Tuning an antibody Fv against Pseudomonas aeruginosa FtsK

The target was a short sequence from FtsK of Pseudomonas aeruginosa, a DNA translocase that moves chromosomal DNA during cell division. The site lay across helical stretches and their neighbouring loops, where hydrophobic side chains sat among charged ones.

Target sequence: MHDGITATLHIPRANGPGDDPLLKEAIRFVRETRRASISAIQRKLKIGYNRAARLVEEMELLNIVGPMKGDGSREVLS

Starting Fv: VH: QVQLKESGPGILQPSQTLSLTCSFSGFSGSGGSVGVSWIRQPSGKGLEWLAHILTSDRNAYNPSLKSRLKISKDTSNNQVFLKITSVDTADTATYYCVQANGRYWGQGTSVTVSS VL: DIVLTQSPGSLAVSLGQRATISCRASESVDYLDLSVLHWYQQKPGQPPKLLIYRASNRESGIPDRFSGSGSRTDFTLTINPVEADDVATYYCQQPLTRQTTFGAGTKLEIK

All structures and binding effects described here were computed, and nothing was measured. Antibody residues carry H: for the heavy chain or L: for the light chain, and are numbered sequentially along each. Residues without a prefix belong to the target.

In the starting model, CDR-H2 faced Glu57, Glu58 and Leu61, while CDR-L1 covered Pro17, Leu23, Lys24 and Ile27. CDR-H3 and the light chain met around Asn63. At each step a script made swaps in the parent, the best design so far. They were carried forward only if predicted binding improved.

Step 1, L:p.Arg98Gln, left predicted binding about the same. The CDR-L3 arginine had formed a salt bridge with Asp19, whereas the neutral glutamine found no lasting partner. That charge pair appeared dispensable, and the starting design remained the parent.

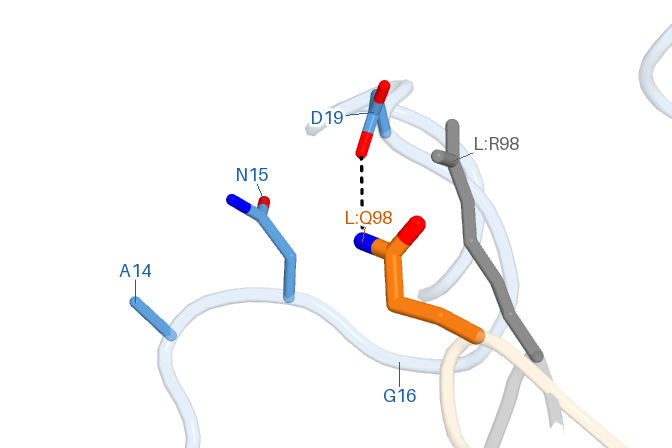
L:p.Arg98Gln near Asn15, Gly16 and Asp19, with the old side chain gray, the new one orange and target residues blue. Dashes in these pictures mark polar contacts in a single prediction; some don't hold up in repeat predictions, and the text doesn't count them.

Step 2 combined H:p.Arg58Leu, L:p.Asp33Glu, L:p.Leu96Glu and L:p.Arg98Leu, and was predicted to diminish binding. Salt bridges vanished from H:Arg58 to Glu57 and Glu58, from L:Asp33 to Arg31, and from L:Arg98 to Asp19. L:Glu96 only grazed Pro17, whose nonpolar ring probably suited leucine better. The losses may have added up.

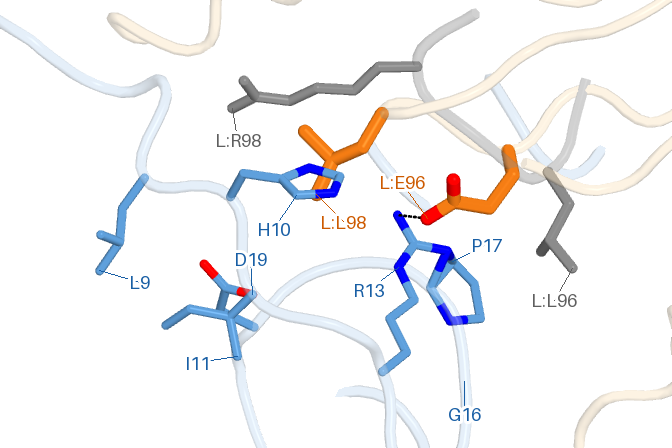
L:p.Arg98Leu and L:p.Leu96Glu beside Arg13, Pro17 and Asp19.

In step 3, L:p.Ser28Arg, L:p.Arg54Thr, L:p.Leu96Tyr and L:p.Gln99Leu made little difference to predicted binding. The short threonine in CDR-L2 gave up arginine's hydrogen bonds to the backbones of Asn63 and Ser78. L:Tyr96 spread across Asn15, Gly16 and Pro17, perhaps compensating. Neither L:Arg28 nor L:Leu99 settled against the target.

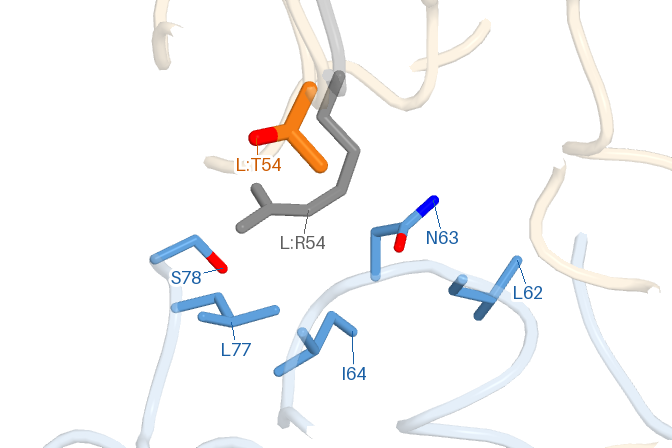
L:p.Arg54Thr with Leu62, Asn63 and Ser78.

Step 4 brought H:p.Leu54Ala, H:p.Arg58Pro, L:p.Tyr31Arg and L:p.Leu34Lys, which were predicted to diminish binding sharply. CDR-H2 lost packing against Leu61 and its salt bridges, and the antibody shifted. L:Arg31 paired with Asp19 and Glu58 but abandoned the largely nonpolar patch that tyrosine had covered. L:Lys34 replaced a contact on Ile64 with a positive charge near Arg31, a likely source of repulsion.

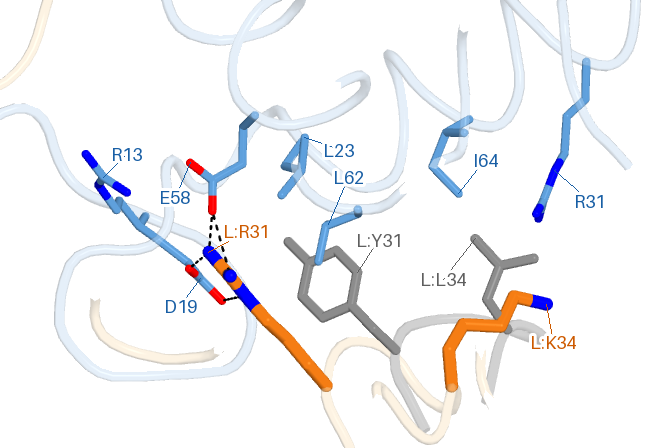
L:p.Tyr31Arg and L:p.Leu34Lys among Asp19, Arg31, Glu58 and Ile64.

With H:p.Arg103His, L:p.Glu27Tyr, L:p.Arg54Tyr and L:p.Asn57Tyr, step 5 was predicted to diminish binding greatly. In the parent, L:Glu27 had paired with Arg13, L:Arg54 had bonded to Asn63 and Ser78, and L:Asn57 had rested on Ser78. The variant could not be placed reliably on the target, so its contacts offered no explanation.

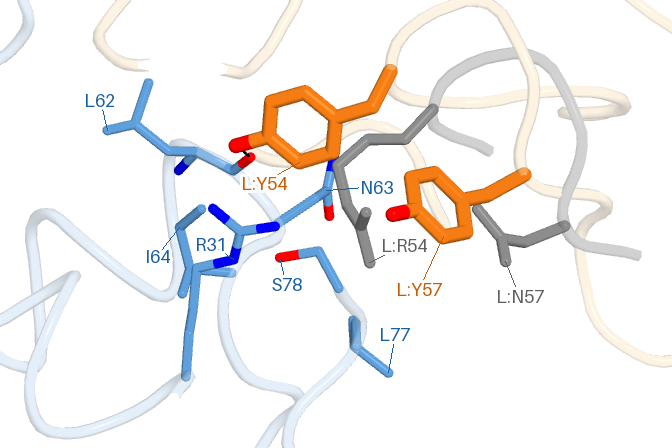
L:p.Arg54Tyr and L:p.Asn57Tyr with Asn63, Leu77 and Ser78.

Step 6 introduced H:p.Asn101Phe, H:p.Arg103Ile, L:p.Tyr31Trp and L:p.Leu32Tyr, and predicted binding diminished. H:Phe101 leaned on Leu61 but lost the backbone hydrogen bond to Asn63. L:Trp31 covered more of the target, while L:Tyr32 left Ile27 to lie against His10 and Lys24, and the L:Asp33 bridge to Arg31 broke. Extra aromatic surface apparently did not repay these losses.

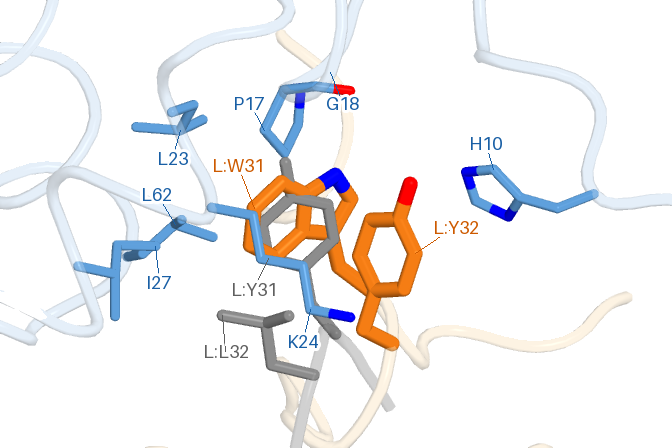
L:p.Tyr31Trp and L:p.Leu32Tyr near His10, Pro17, Lys24 and Ile27.

The lone swap of step 7, H:p.Asn101Gly, was predicted to boost binding. This CDR-H3 position kept its backbone hydrogen bond to Asn63 while shedding the side chain that had pressed against it. Neighbouring H:Ala100 now reached Glu60 and Leu61, suggesting that a small, flexible glycine let the loop sit closer. Elsewhere L:Glu27 gained a hydrogen bond to Asn15, and H:Arg58 lost its bridge to Glu57. This variant became the parent.

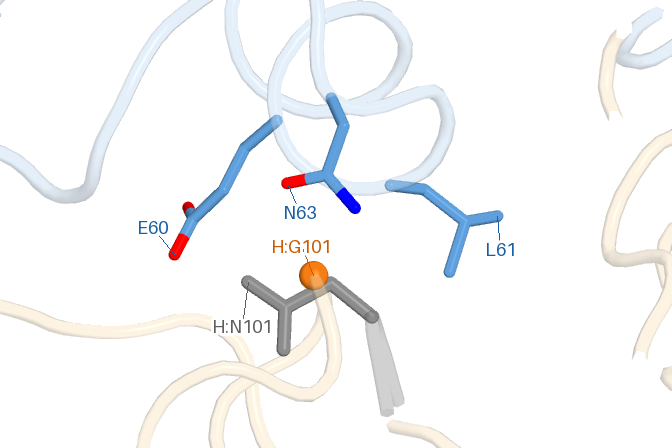
H:p.Asn101Gly beside Glu60, Leu61 and Asn63.

After H:p.Thr55Ser in step 8, predicted binding was essentially unchanged. Threonine in CDR-H2 had held Glu57 through backbone and side-chain hydrogen bonds, whereas serine only brushed it. The contacts did not explain why this cost so little.

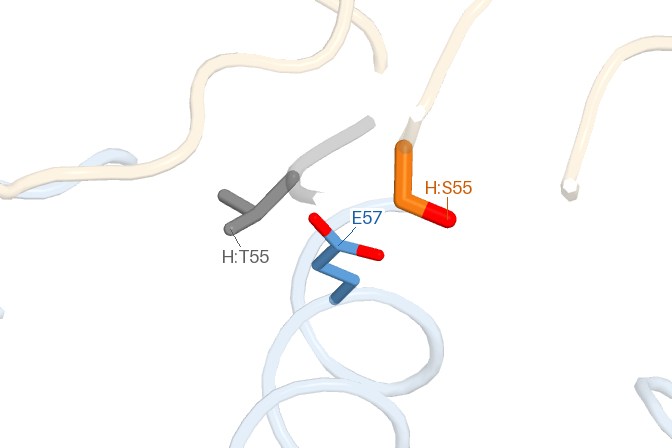
H:p.Thr55Ser next to Glu57.

Step 9 joined H:p.Ser28Gly, L:p.Leu32Tyr, L:p.Val36Phe and L:p.Thr97Leu, a set predicted to boost binding. The antibody settled into a different position. L:Tyr32 kept leucine's contacts with Lys24 and Ile27 and added Pro17 and Leu23, as L:Tyr31 moved toward Gly16. L:Phe36 spanned Leu62 and Pro17, where valine had reached only Leu62. L:Leu97 exchanged threonine's contact on Asn15 for Gly18, Asp19 and Glu58, and its backbone bonded to that of Pro17. In CDR-H1, H:Gly28 gained a main-chain hydrogen bond with Met68.

Enclosing Pro17 in aromatic rings was a plausible source of the gain, though no swap was isolated. L:Tyr32 had also appeared in step 6, so its value may have depended on its neighbours. All four swaps joined H:Gly101 in the new parent.

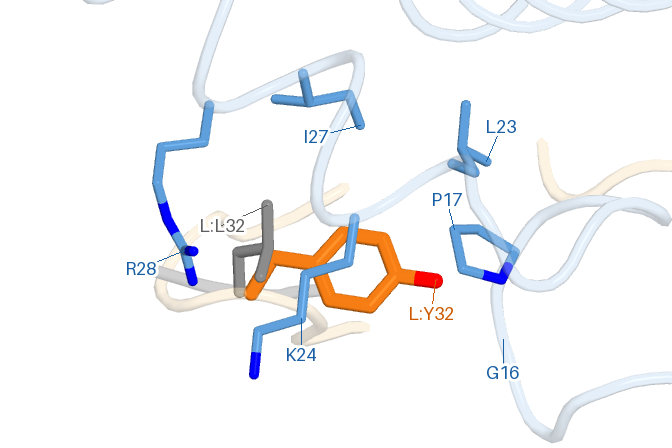
L:p.Leu32Tyr with Pro17, Leu23, Lys24 and Ile27.

In step 10, H:p.His52Tyr, H:p.Ala100Gly, H:p.Tyr104Leu and L:p.Tyr32Trp held predicted binding level. H:Tyr52 traded packing on Leu61 for a hydrogen bond to Asp19, and the larger L:Trp32 extended to Asn15 and Gly16. Meanwhile H:Gly100 loosened from Glu60 and Leu61, H:Leu104 lay clear of the target, and the H:Gly28 bond to Met68 disappeared. Gains and losses seemed to cancel.

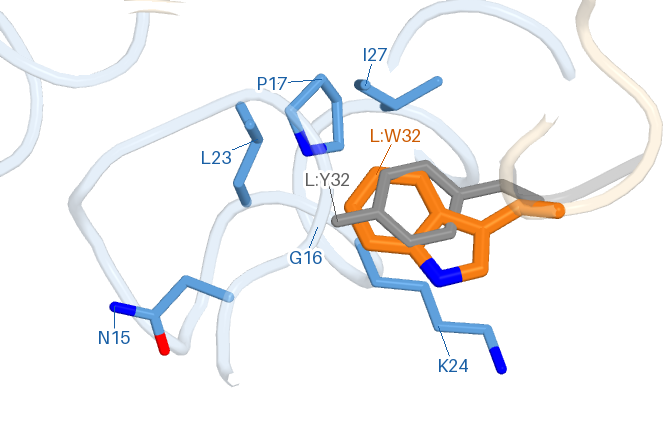
L:p.Tyr32Trp near Asn15, Gly16, Pro17 and Leu23.

Step 11 tried H:p.Leu54Phe, H:p.Thr55Ser, H:p.Ser56Leu and L:p.Leu96Asn, with no clear effect on predicted binding. H:Phe54 made firmer contact with Leu61, and H:Leu56 reached Asn50 as well as the target's Arg54. H:Ser55 kept the bonds to Glu57, and L:Asn96 stayed on Pro17. Added hydrophobic bulk in CDR-H2 brought no evident return.

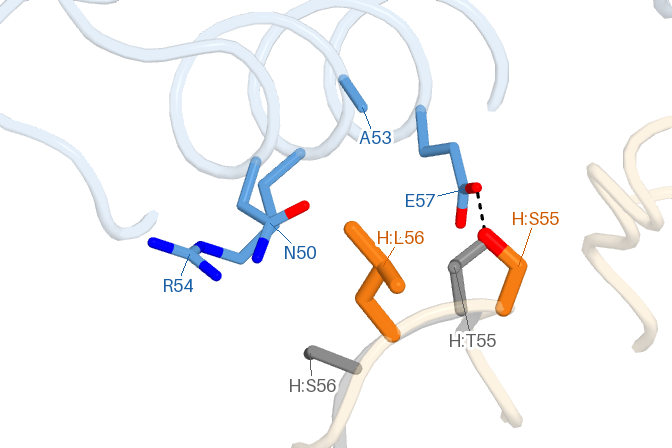
H:p.Ser56Leu and H:p.Thr55Ser beside the target's Asn50, Arg54 and Glu57.

Together, H:p.Tyr104Leu, L:p.Tyr31Gly, L:p.Leu34Ile and L:p.Arg98Lys in step 12 were predicted to diminish binding. L:Ile34 and L:Lys98 preserved the contacts with Arg31 and Asp19, and H:Tyr104 had been marginal anyway. L:Gly31, however, had no ring to lay on Gly16 and Pro17, and L:Leu97 lost its hold from Pro17 to Asp19. A looser grip on that loop was the likeliest cause.

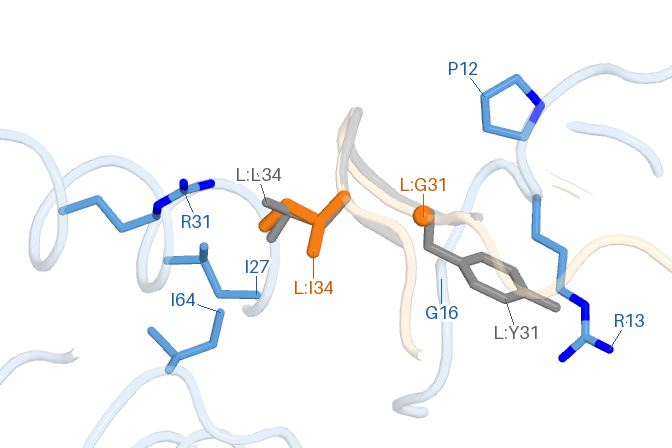
L:p.Leu34Ile and L:p.Tyr31Gly near Gly16, Ile27 and Arg31, with the old binder laid onto the new pose.

Step 13 made H:p.Gly28Phe, H:p.Ser33Trp, L:p.Arg54Asn and L:p.Pro95Tyr, and predicted binding diminished steeply. The enlarged CDR-H1 residues lost the hydrogen bonds to Met68 and Arg74. L:Asn54 still bonded to Asn63 and Ser78, and L:Tyr95 touched Leu61 as well as Leu62. Yet the antibody moved, and L:Tyr32 and L:Phe36 came off Pro17. Large rings at formerly small positions may have pushed it out of place.

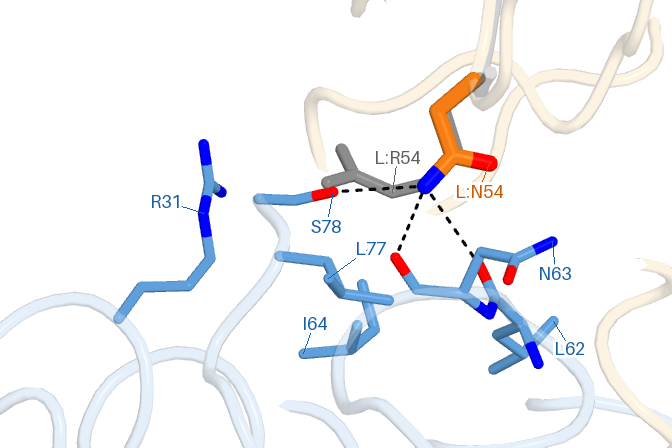
L:p.Arg54Asn with Arg31, Leu62, Asn63 and Ser78.

H:p.Gly29Asn, in step 14, was predicted to leave binding much as it was. Both residues merely skimmed Met68, and the loss of H:Phe27 packing against Pro67 carried no apparent cost.

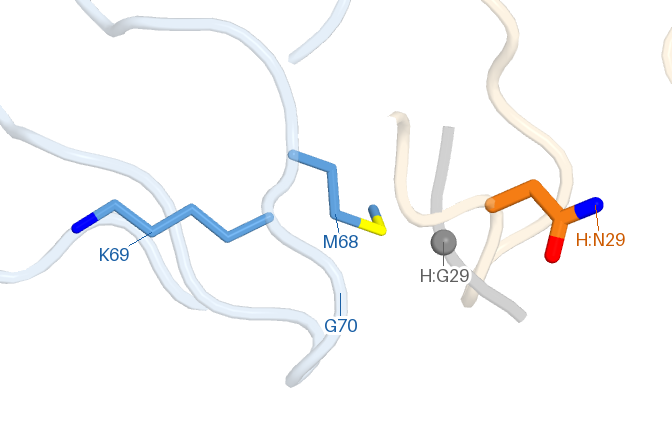
H:p.Gly29Asn near Met68, Lys69 and Gly70.

Step 15 repeated H:p.Thr55Ser on the current parent, and predicted binding held steady. Serine lost the backbone hydrogen bond to Glu57 but kept the one from its hydroxyl. Threonine's methyl group seemed unnecessary.

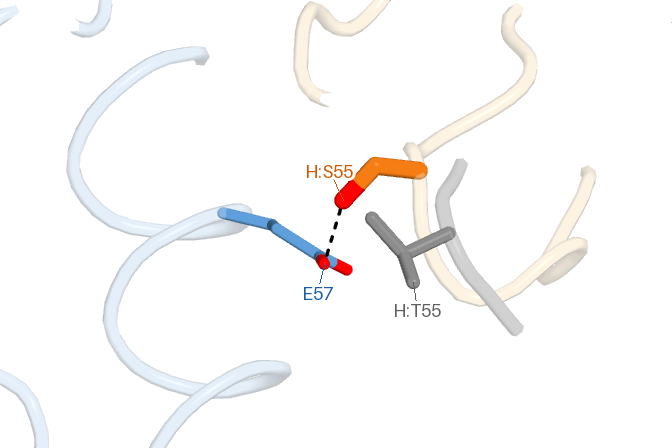
H:p.Thr55Ser beside Glu57.

At the same position, H:p.Thr55Glu in step 16 scarcely altered predicted binding. Glutamate kept the backbone bond to Glu57 but replaced the hydroxyl bond with a nearby like charge. Its new contact with the target's positive Arg54 may have offset the repulsion.

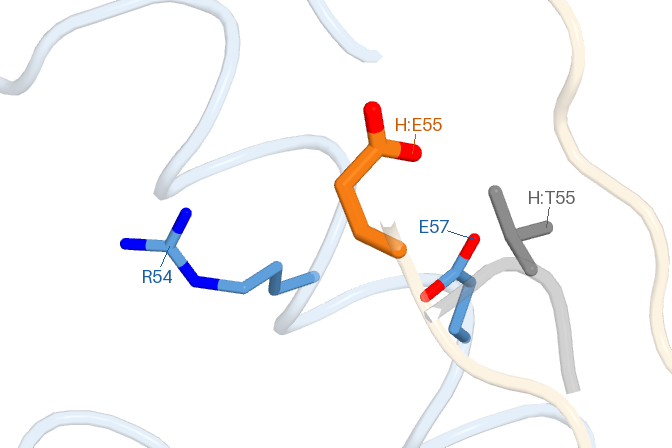
H:p.Thr55Glu with the target's Arg54 and Glu57.

Step 17, comprising H:p.Gly101Asn, H:p.Arg103Ile, L:p.Tyr31Leu and L:p.Leu96Glu, was predicted to diminish binding. With asparagine restored, H:Ala100 left Glu60, consistent with step 7. H:Ile103 could not make arginine's hydrogen bond to Asn63. Neither new light-chain residue held Pro17, and L:Tyr32 and L:Phe36 lost it too, so both chains probably contributed.

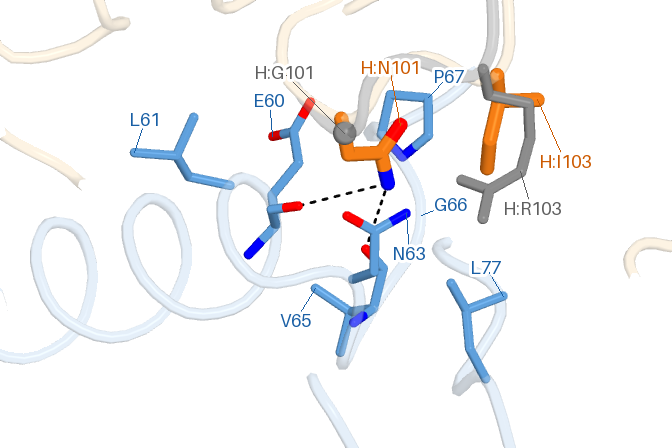
H:p.Gly101Asn and H:p.Arg103Ile near Glu60, Leu61 and Asn63.

In step 18, H:p.Gln99Phe, H:p.Ala100Arg, L:p.Tyr31Leu and L:p.Leu96Ile were predicted to diminish binding severely. H:Gln99 had bonded to Glu60 and touched Pro67, H:Ala100 had fitted against Glu60 and Leu61, and both light-chain residues had covered Pro17. None of the replacements kept a stable contact. Even arginine failed to pair with Glu60, perhaps for lack of room.

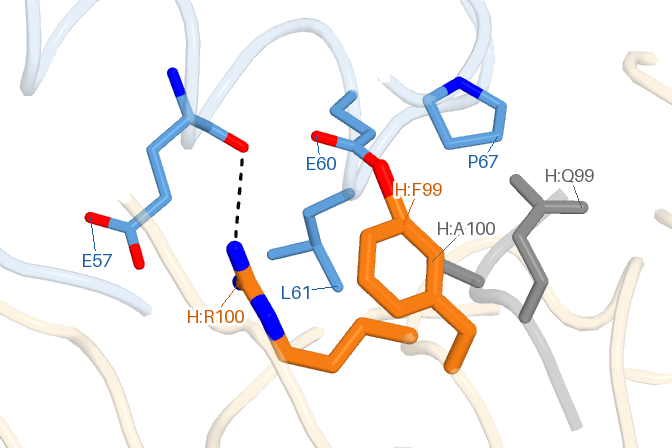
H:p.Ala100Arg and H:p.Gln99Phe with Glu60, Leu61 and Pro67.

The best design was the parent from step 9, carrying H:p.Ser28Gly, H:p.Asn101Gly, L:p.Leu32Tyr, L:p.Val36Phe and L:p.Thr97Leu. It was predicted to bind far better than the start, and its interface was modelled with confidence.

Final Fv: VH: QVQLKESGPGILQPSQTLSLTCSFSGFGGSGGSVGVSWIRQPSGKGLEWLAHILTSDRNAYNPSLKSRLKISKDTSNNQVFLKITSVDTADTATYYCVQAGGRYWGQGTSVTVSS VL: DIVLTQSPGSLAVSLGQRATISCRASESVDYYDLSFLHWYQQKPGQPPKLLIYRASNRESGIPDRFSGSGSRTDFTLTINPVEADDVATYYCQQPLLRQTTFGAGTKLEIK

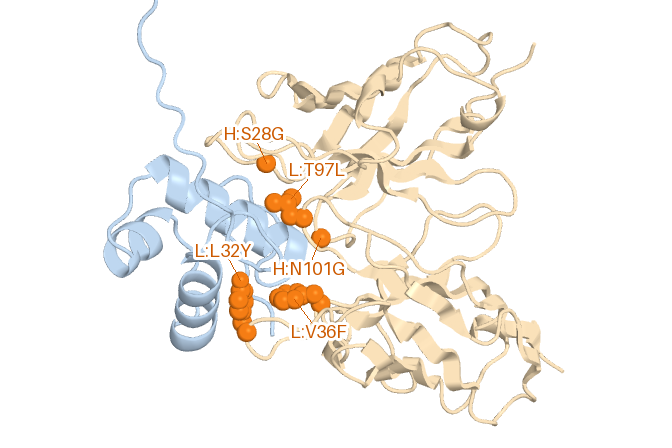
The whole final complex, with the target pale blue, the binder pale orange and side chains that differ from the start as orange spheres.

The predictions favored an aromatic and hydrophobic enclosure for Pro17 and nearby Leu23, Ile27 and Leu62, built from L:Tyr31, L:Tyr32 and L:Phe36 and supported by the backbone bond from L:Leu97. Every set that replaced L:Tyr31 fared worse, although it was never changed alone. Within mixed sets, tryptophan was tolerated in place of L:Tyr32, as were tyrosine and asparagine in place of L:Leu96.

On the heavy chain, they favored small residues close to the target. H:Gly101, the only gain traced to a single swap, bonded to Asn63 through its backbone while H:Ala100 met Glu60 and Leu61. Polar partners surrounded these contacts, with H:Gln99 at Glu60 and H:Arg103, L:His38 and L:Arg54 at Asn63. H:Thr55 and the L:Arg98 salt bridge looked replaceable. On the weaker evidence of combined swaps, the predictions argued against bulk in place of H:Gly28, H:Ser33 or H:Ala100, added positive charge beside Arg31, glutamate in place of L:Leu96, and changes that uncovered Pro17.